# Reshaping a minibinder for an anti-anti-sigma factor

The target is an anti-anti-sigma factor from Mycolicibacterium neoaurum, or possibly one domain of it. Its site combines helices bearing nonpolar side chains with loops that offer backbone hydrogen bonds, flanked by a few charges.

Target sequence: MIRVAGVVDMLTAQILVERLDLALATAPSTLIVDLTEVEFFAAAGIAAVVHAHRIAGHACGLAVVADSYVVLRPITLSNADQEVNLCASMRDAFMLLDITVD

Starting binder, 91 residues: PRKKLKAFLEDADPDIIVLVEQLYRTFKRFKNKNSKKKLIEELELMAEVLAKGNKKSASKLVELILEYVEETDDIDEVIKFIKDAIEKYRR

Predicted starting complex, target first:
Amino acid sequence: MIRVAGVVDMLTAQILVERLDLALATAPSTLIVDLTEVEFFAAAGIAAVVHAHRIAGHACGLAVVADSYVVLRPITLSNADQEVNLCASMRDAFMLLDITVD
Amino acid sequence: PRKKLKAFLEDADPDIIVLVEQLYRTFKRFKNKNSKKKLIEELELMAEVLAKGNKKSASKLVELILEYVEETDDIDEVIKFIKDAIEKYRR
Repeated sequence: MIRVAGVVDMLTAQILVERLDLALATAPSTLIVDLTEVEFFAAAGIAAVVHAHRIAGHACGLAVVADSYVVLRPITLSNADQEVNLCASMRDAFMLLDITVD
Repeated sequence: PRKKLKAFLEDADPDIIVLVEQLYRTFKRFKNKNSKKKLIEELELMAEVLAKGNKKSASKLVELILEYVEETDDIDEVIKFIKDAIEKYRR
């Protein structure tokens, strides 16, 4: 799981991209990107999660967790939610990725 | 560039207001960092992301905003235009 907080924009998104690339390089079966603590999410953030989704492909089930307006609005404005697996909660992400919880 | 942008907004679907609000936040973010170059790069990426998502009208709005930014010496002028547009749509 990768947890992101604060601002994701052109100035900061490279850090997120590097974390995603490193996580995916371990060839995980699932990856959850938790954006619930993000305070600002710009086009560079959208590009980062779409990039990670495309790298994950069919080999890694990737889910993006967001429940705030500041993340949901830019993702839906761009139709990126039609490509990435956008979940409202960690529970929904676990269900989507078929991860057993108690 | 201002007139083209105003005309575009008059013809746009009211749903465009969500994009206009996102643009306002973006401008305020980058003005606080005093980086016109980075603002331009973020807007260029926003237009590209919108176009790839088949949001051509939204992408066009961002392109018109880019023209305004590139032709003005004063980013505060663009911010005021965007703020006024938001207030107009909310009535």

Every structure and effect described here comes from computational prediction, not from measurement. The binder meets the site mainly through its second and third helices. Target residues are always identified as such, and all others belong to the binder. Each design is made from the best one so far, called the reference.

## p.Arg29Phe/p.Lys38Arg/p.Lys55Ser

Arg29 forms a salt bridge with target Asp9, while Lys38 and Lys55 touch target Leu11 and Asn79, respectively. How does this design compare with the reference in affinity?

It is predicted to fall far short, with no reliable placement on the target. Phenylalanine cannot keep the salt bridge, a plausible cause, although the other mutations may contribute.

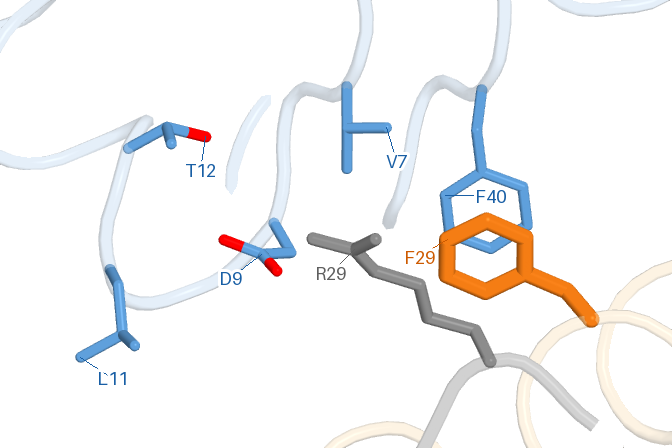
The p.Arg29Phe mutation, old side chain gray and new orange, with target residues including Val7, Asp9 and Phe40 in blue. In every panel, a dashed line is a polar contact in that particular model; a bond that most other predictions lack is treated as absent in the text.

## p.Glu42Met/p.Leu45Met

Glu42 hydrogen-bonds to the backbone of target Met10, Ala43 and Ala44, and Leu45 rests against those same residues. What is the binding outcome?

Predicted binding is severely impaired, and the arrangement becomes uncertain. Methionine cannot replace a carboxylate as a strong hydrogen-bond acceptor, so an anchor is probably lost.

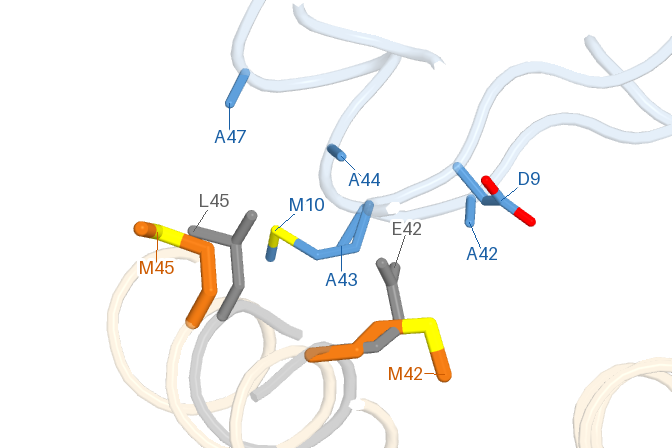
The p.Glu42Met/p.Leu45Met variant laid onto the earlier pose, beside target Met10, Ala43 and Ala44.

## p.Phe30His/p.Met46Trp/p.Thr72Gly

Phe30 touches target Asp9 and Leu11, Met46 meets only target Ala43, and loop residue Thr72 has no steady contact. Do these mutations hurt or help binding?

They are predicted to help, and this becomes the reference. His30 keeps target Leu11, while Trp46 spreads across target Ala42, Ala43, Ile46, Pro74 and Leu77. Its broad ring may cover this nonpolar patch better, though its contribution is not isolated.

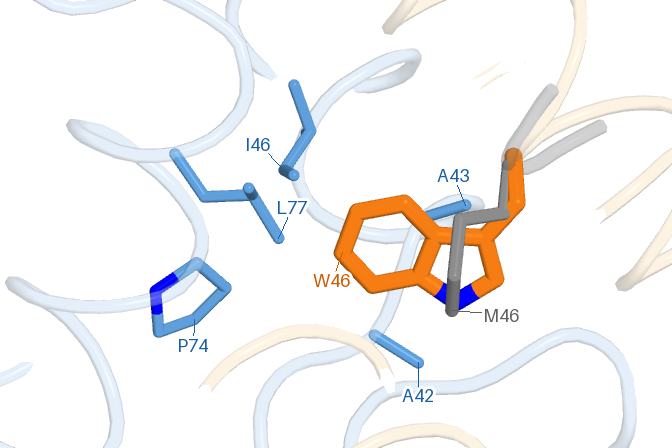
The p.Met46Trp mutation with target Ala43, Ile46, Pro74 and Leu77.

## p.Leu19Gln/p.Arg25Leu/p.Val49Asn/p.Lys52Arg

Leu19 contacts target Leu77, Arg25 target Phe40, and Val49 target Ile46 and Ser78. Lys52 sits near the similarly charged target Arg54. Would the mutated complex be more or less stable?

It is computed to be much less stable, without a dependable structure. Polar amides at 19 and 49 may suit their largely greasy partners poorly, and arginine at 52 keeps the positive charge.

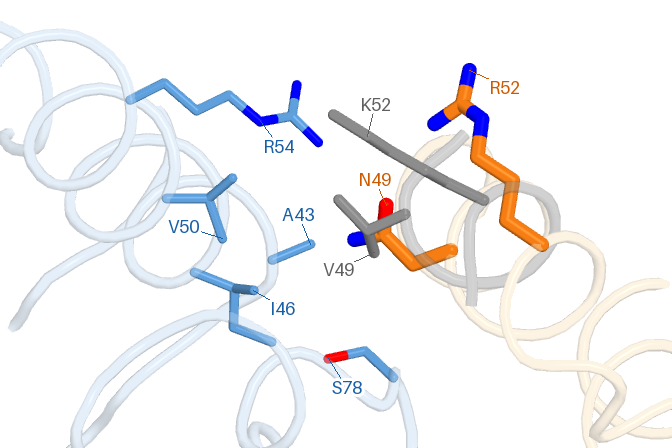
The p.Val49Asn/p.Lys52Arg mutations near target Ile46, Arg54 and Ser78.

## p.Gln22Asn/p.Gly53Ala

Gln22 touches target Phe40 and Pro74 and hydrogen-bonds to the backbone of target Phe41. The backbone of Gly53 bonds to target Asn79. How does affinity compare after these mutations?

The design outperforms the reference in predicted affinity and replaces it. Both hydrogen bonds survive. Asn22 gives up target Pro74, while Ala53 adds packing against target Ser78 and Asn79. The shorter amide, the added methyl group or both may allow a closer fit.

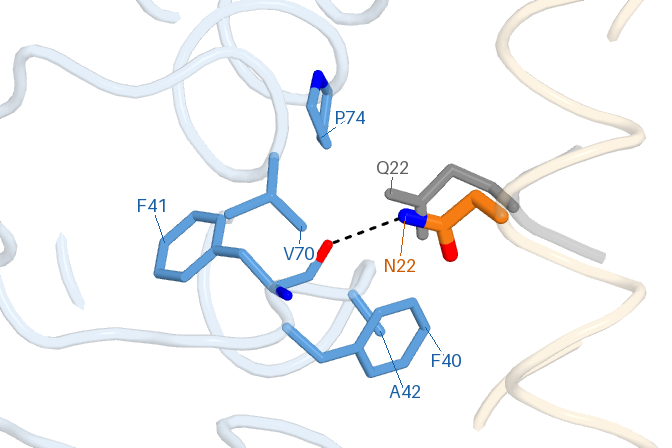
The p.Gln22Asn mutation beside target Phe40, Phe41 and Pro74.

## p.Asn22Asp/p.Arg29Trp/p.Glu41Arg/p.Trp46Arg

Asn22 bonds to target Phe41, Arg29 pairs with target Asp9, Glu41 touches target Met10, and Trp46 covers the patch around target Ile46. What happens to binding?

Modelled binding is greatly impaired, and no trustworthy contacts emerge. Putting a charge on the nonpolar patch and removing the salt bridge are both likely costs, but they cannot be separated here.

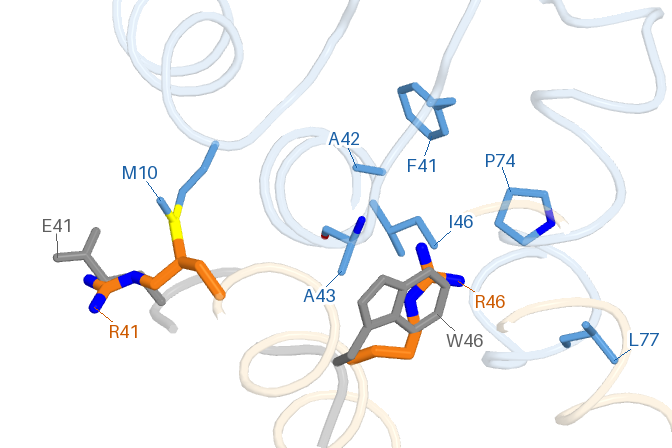
The p.Glu41Arg/p.Trp46Arg mutations with target Met10, Ile46, Pro74 and Leu77.

## p.Asn22Gln/p.Ser35Ala/p.Glu42Asp

Asn22 and Glu42 both hydrogen-bond to the target backbone, while loop residue Ser35 grazes target Leu11. Does this combination hurt or help?

It hurts predicted binding. Asp42 still touches target Met10 but makes none of the backbone bonds, and Gln22 lacks the bond to target Phe41. Aspartate has glutamate's charge on a shorter side chain, suggesting that reach matters at 42.

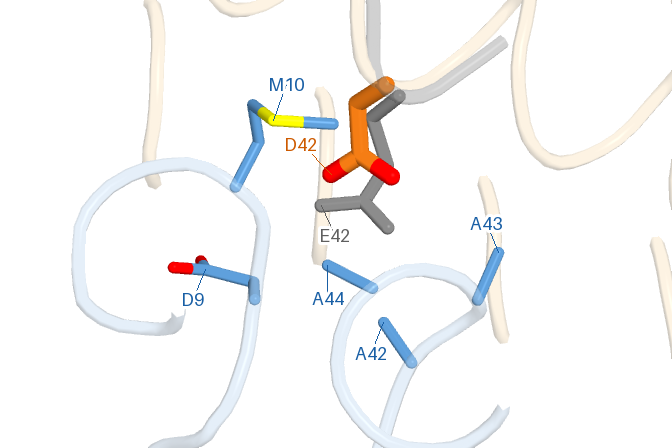
The p.Glu42Asp mutation facing target Met10, Ala43 and Ala44.

## p.Glu41Asp/p.Ala53Glu/p.Lys55Arg

Glu41 lies against target Met10, Ala53 against target Ser78 and Asn79, and Lys55 now bonds to the backbone of target Leu77. Would the complex gain or lose stability?

It is expected to be far less stable. The mutated positions keep their partners, but the salt bridge between Glu21 and target Arg73 disappears, as does Asp15's contact with target Leu77. The local contacts do not explain so large a drop.

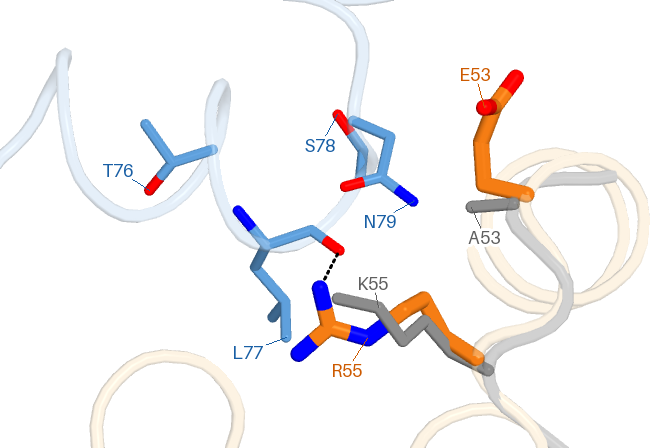
The p.Ala53Glu/p.Lys55Arg mutations beside target Leu77, Ser78 and Asn79.

## p.Asp15Glu/p.Arg29Gln/p.Glu42Gln

Asp15 touches target Leu77. Arg29 pairs with target Asp9, and Glu42 makes its backbone bonds close to that same negative charge. How does this design's affinity compare?

It falls well short in the prediction, which leaves its position unresolved. Any relief from repulsion at 42 seems outweighed, perhaps by weaker hydrogen bonding and the missing salt bridge.

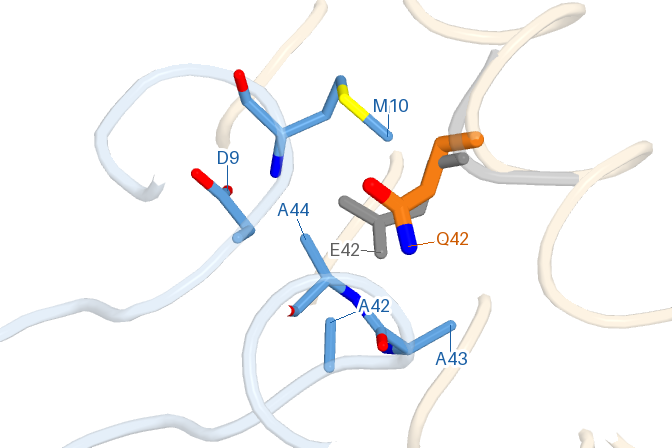
The p.Glu42Gln mutation laid onto the earlier pose, near target Asp9, Met10 and Ala43.

## p.Arg25Glu/p.Lys55Ser

Arg25 lies on target Phe40 and bonds to the backbone of target Glu39, while Lys55 bonds to that of target Leu77. How does binding respond?

Predicted binding is impaired. Glu25 still meets target Phe40, but Ser55 only brushes target Leu77, and both bonds vanish. Long hydrogen-bond donors probably reach these backbone oxygens best, and new contacts with target Tyr69 and Ile46 apparently fail to compensate.

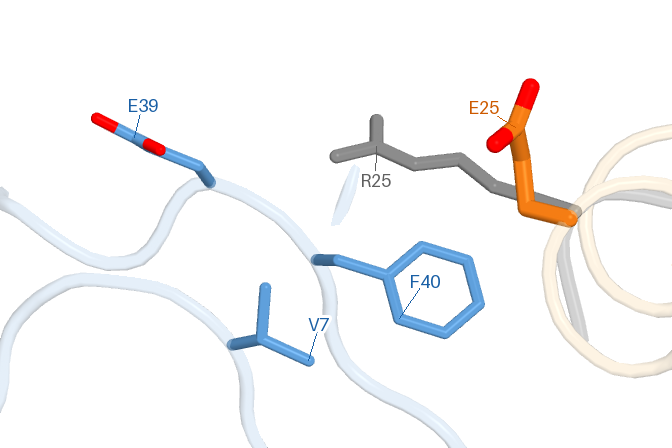
The p.Arg25Glu mutation with target Val7, Glu39 and Phe40.

## p.Pro14Thr/p.Ser35Asn/p.Leu50Ile

Pro14 has no lasting target contact, Ser35 skims target Leu11, and Leu50 rests on target Leu77. Do these mutations hurt or help?

Neither: predicted binding is about the same, and the reference stays. Ile50 keeps target Leu77, as seems reasonable for a similar nonpolar side chain. Asn35 settles against target Leu11, while Glu42 loses touch with target Ala42.

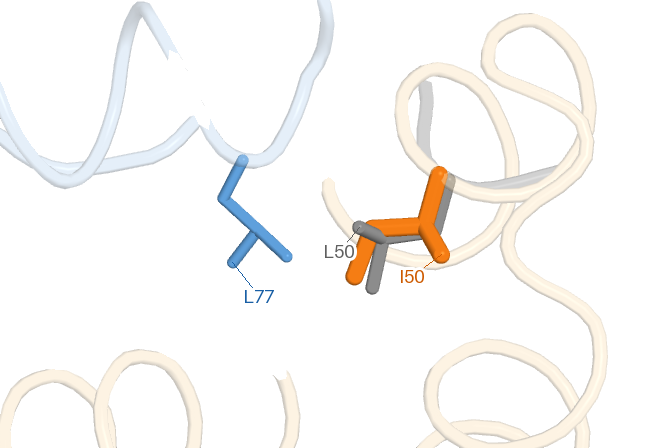
The p.Leu50Ile mutation next to target Leu77.

## p.Asn32Lys/p.Val49Leu/p.Ile82Leu

Val49 now touches only target Ser78, and neither Asn32 nor Ile82 has a steady target partner. Would this complex be more or less stable?

It is modelled as more stable and becomes the reference. Leu49 reaches target Ala43 and Ile46, plausibly better company for a hydrocarbon, though the other mutations could matter too. Elsewhere, Glu21 trades its salt bridge with target Arg73 for a hydrogen bond to target Tyr69, and Asp15 and Leu19 ease off target Leu77.

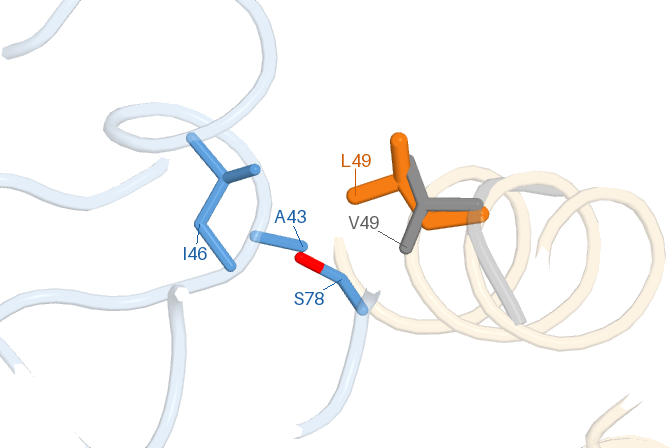
The p.Val49Leu mutation among target Ala43, Ile46 and Ser78.

## p.Leu19Tyr/p.Glu21Asp/p.Leu45Met

Leu19 scarcely reaches target Leu77, Glu21 bonds to target Tyr69, and Leu45 covers target Met10, Ala43, Ala44 and Ala47. Where does affinity stand against the reference?

Predicted affinity falls far below it. Tyr19 gains a bond to the backbone of target Leu77, but Trp46, Leu50 and Lys55 all lose that residue, perhaps displaced by the ring. Asp21 has no steady contact, and Met45 misses target Ala47.

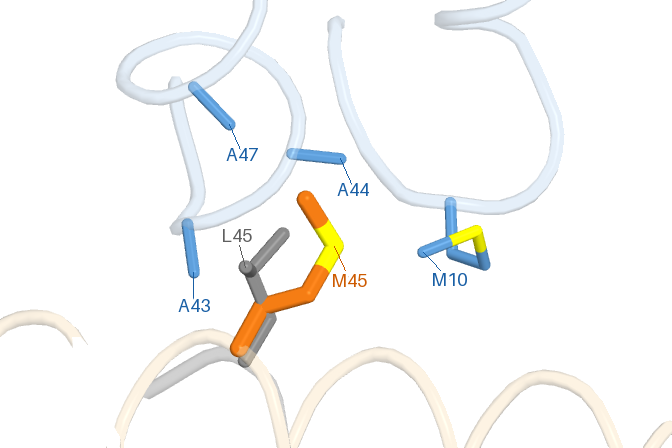
The p.Leu45Met mutation with target Met10, Ala43, Ala44 and Ala47.

## p.Phe8Ile/p.Glu41Lys/p.Lys55Arg/p.Arg91Gln

Glu41 touches target Met10 and Lys55 bonds to target Leu77, while Phe8 and Arg91 make no consistent target contact. What is the effect on binding?

Computed binding improves, and these mutations carry forward. Lys41 keeps target Met10, and Arg55 both bonds to and leans on target Leu77, which Trp46 releases. Lysine may suit the acidic neighbourhood of target Asp9. Arg55 makes the same contacts in an earlier, much poorer design, so they alone do not ensure a gain.

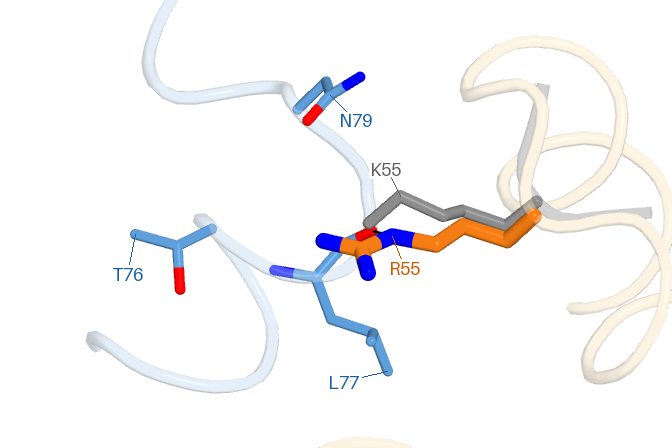
The p.Lys55Arg mutation near target Thr76, Leu77 and Asn79.

## p.Val18Glu/p.Leu45Lys

Val18 nestles against target Arg73, Pro74 and Leu77, and Leu45 against target Met10 and nearby alanines. Do charges here hurt or help?

They hurt predicted binding badly. Neither new residue holds a steady target contact, probably because charged groups are costly to bury against nonpolar surfaces.

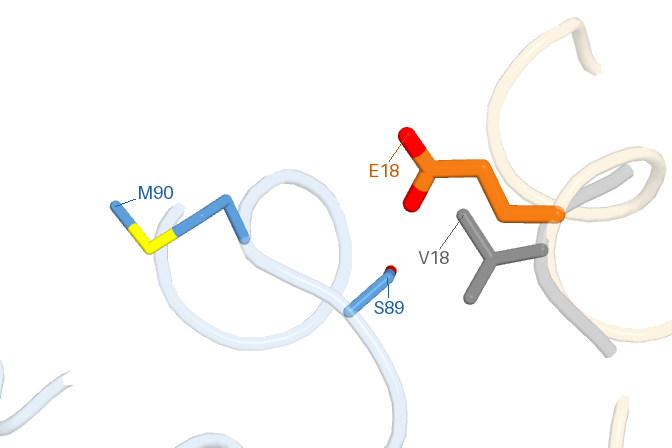
The p.Val18Glu mutation, with the old binder laid onto the new pose and target Ser89 and Met90 drawn.

## p.Glu21Phe/p.Glu42Gln/p.Ala53Val

Glu21 bonds to target Tyr69, Glu42 to the backbone of target Met10, Ala43 and Ala44, and Ala53 sits against target Ser78 and Asn79. Would stability rise or fall?

The complex is predicted to be much less stable, and its geometry is doubtful. Every design that replaces Glu42 fares worse, which points to that carboxylate, although it never changes alone.

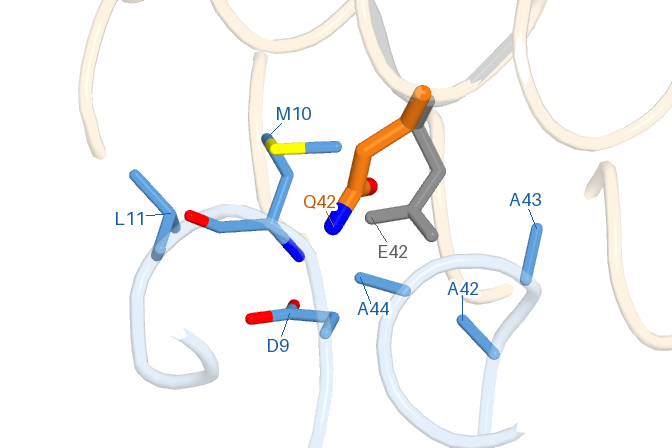
The p.Glu42Gln mutation laid onto the earlier pose, beside target Met10, Ala43 and Ala44.

## What this target wants from a binder

The best design carries p.Phe8Ile/p.Gln22Asn/p.Phe30His/p.Asn32Lys/p.Glu41Lys/p.Met46Trp/p.Val49Leu/p.Gly53Ala/p.Lys55Arg/p.Thr72Gly/p.Ile82Leu/p.Arg91Gln. It is predicted to bind far better than the starting binder, through a confidently modelled interface.

Final sequence: PRKKLKAILEDADPDIIVLVENLYRTFKRHKKKNSKKKLIKELELWAELLAKANRKSASKLVELILEYVEEGDDIDEVIKFLKDAIEKYRQ

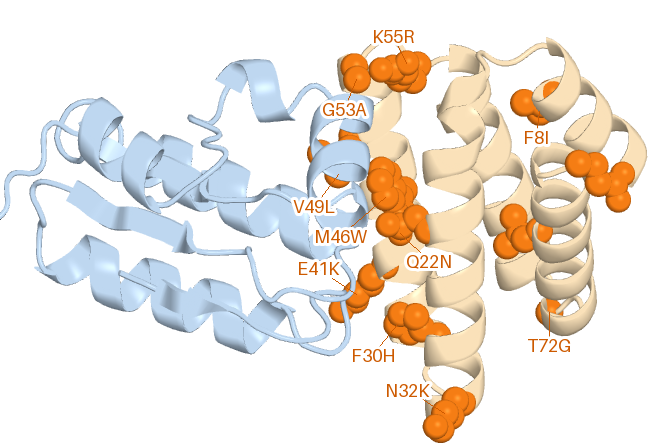
The final complex, with the target pale blue, the binder pale orange and side chains that differ from the start as orange spheres.

The predictions favor a nonpolar centre: Leu45, Trp46 and Leu49 around target Ala43, with Val18 and Leu50 against target Leu77. Around it they favor side chains that reach the target backbone, namely glutamate at 42, a short amide at 22, and long, positive donors at 25 and 55. Arginine at 29 pairs with target Asp9, and a small residue at 53 fits beside target Asn79.

Because the mutations come in groups, each preference is an inference. Within that limit, the predictions argue against charged or polar groups in the nonpolar centre, extra bulk at 19 or 53, removing Arg29, and shortening or neutralising Glu42.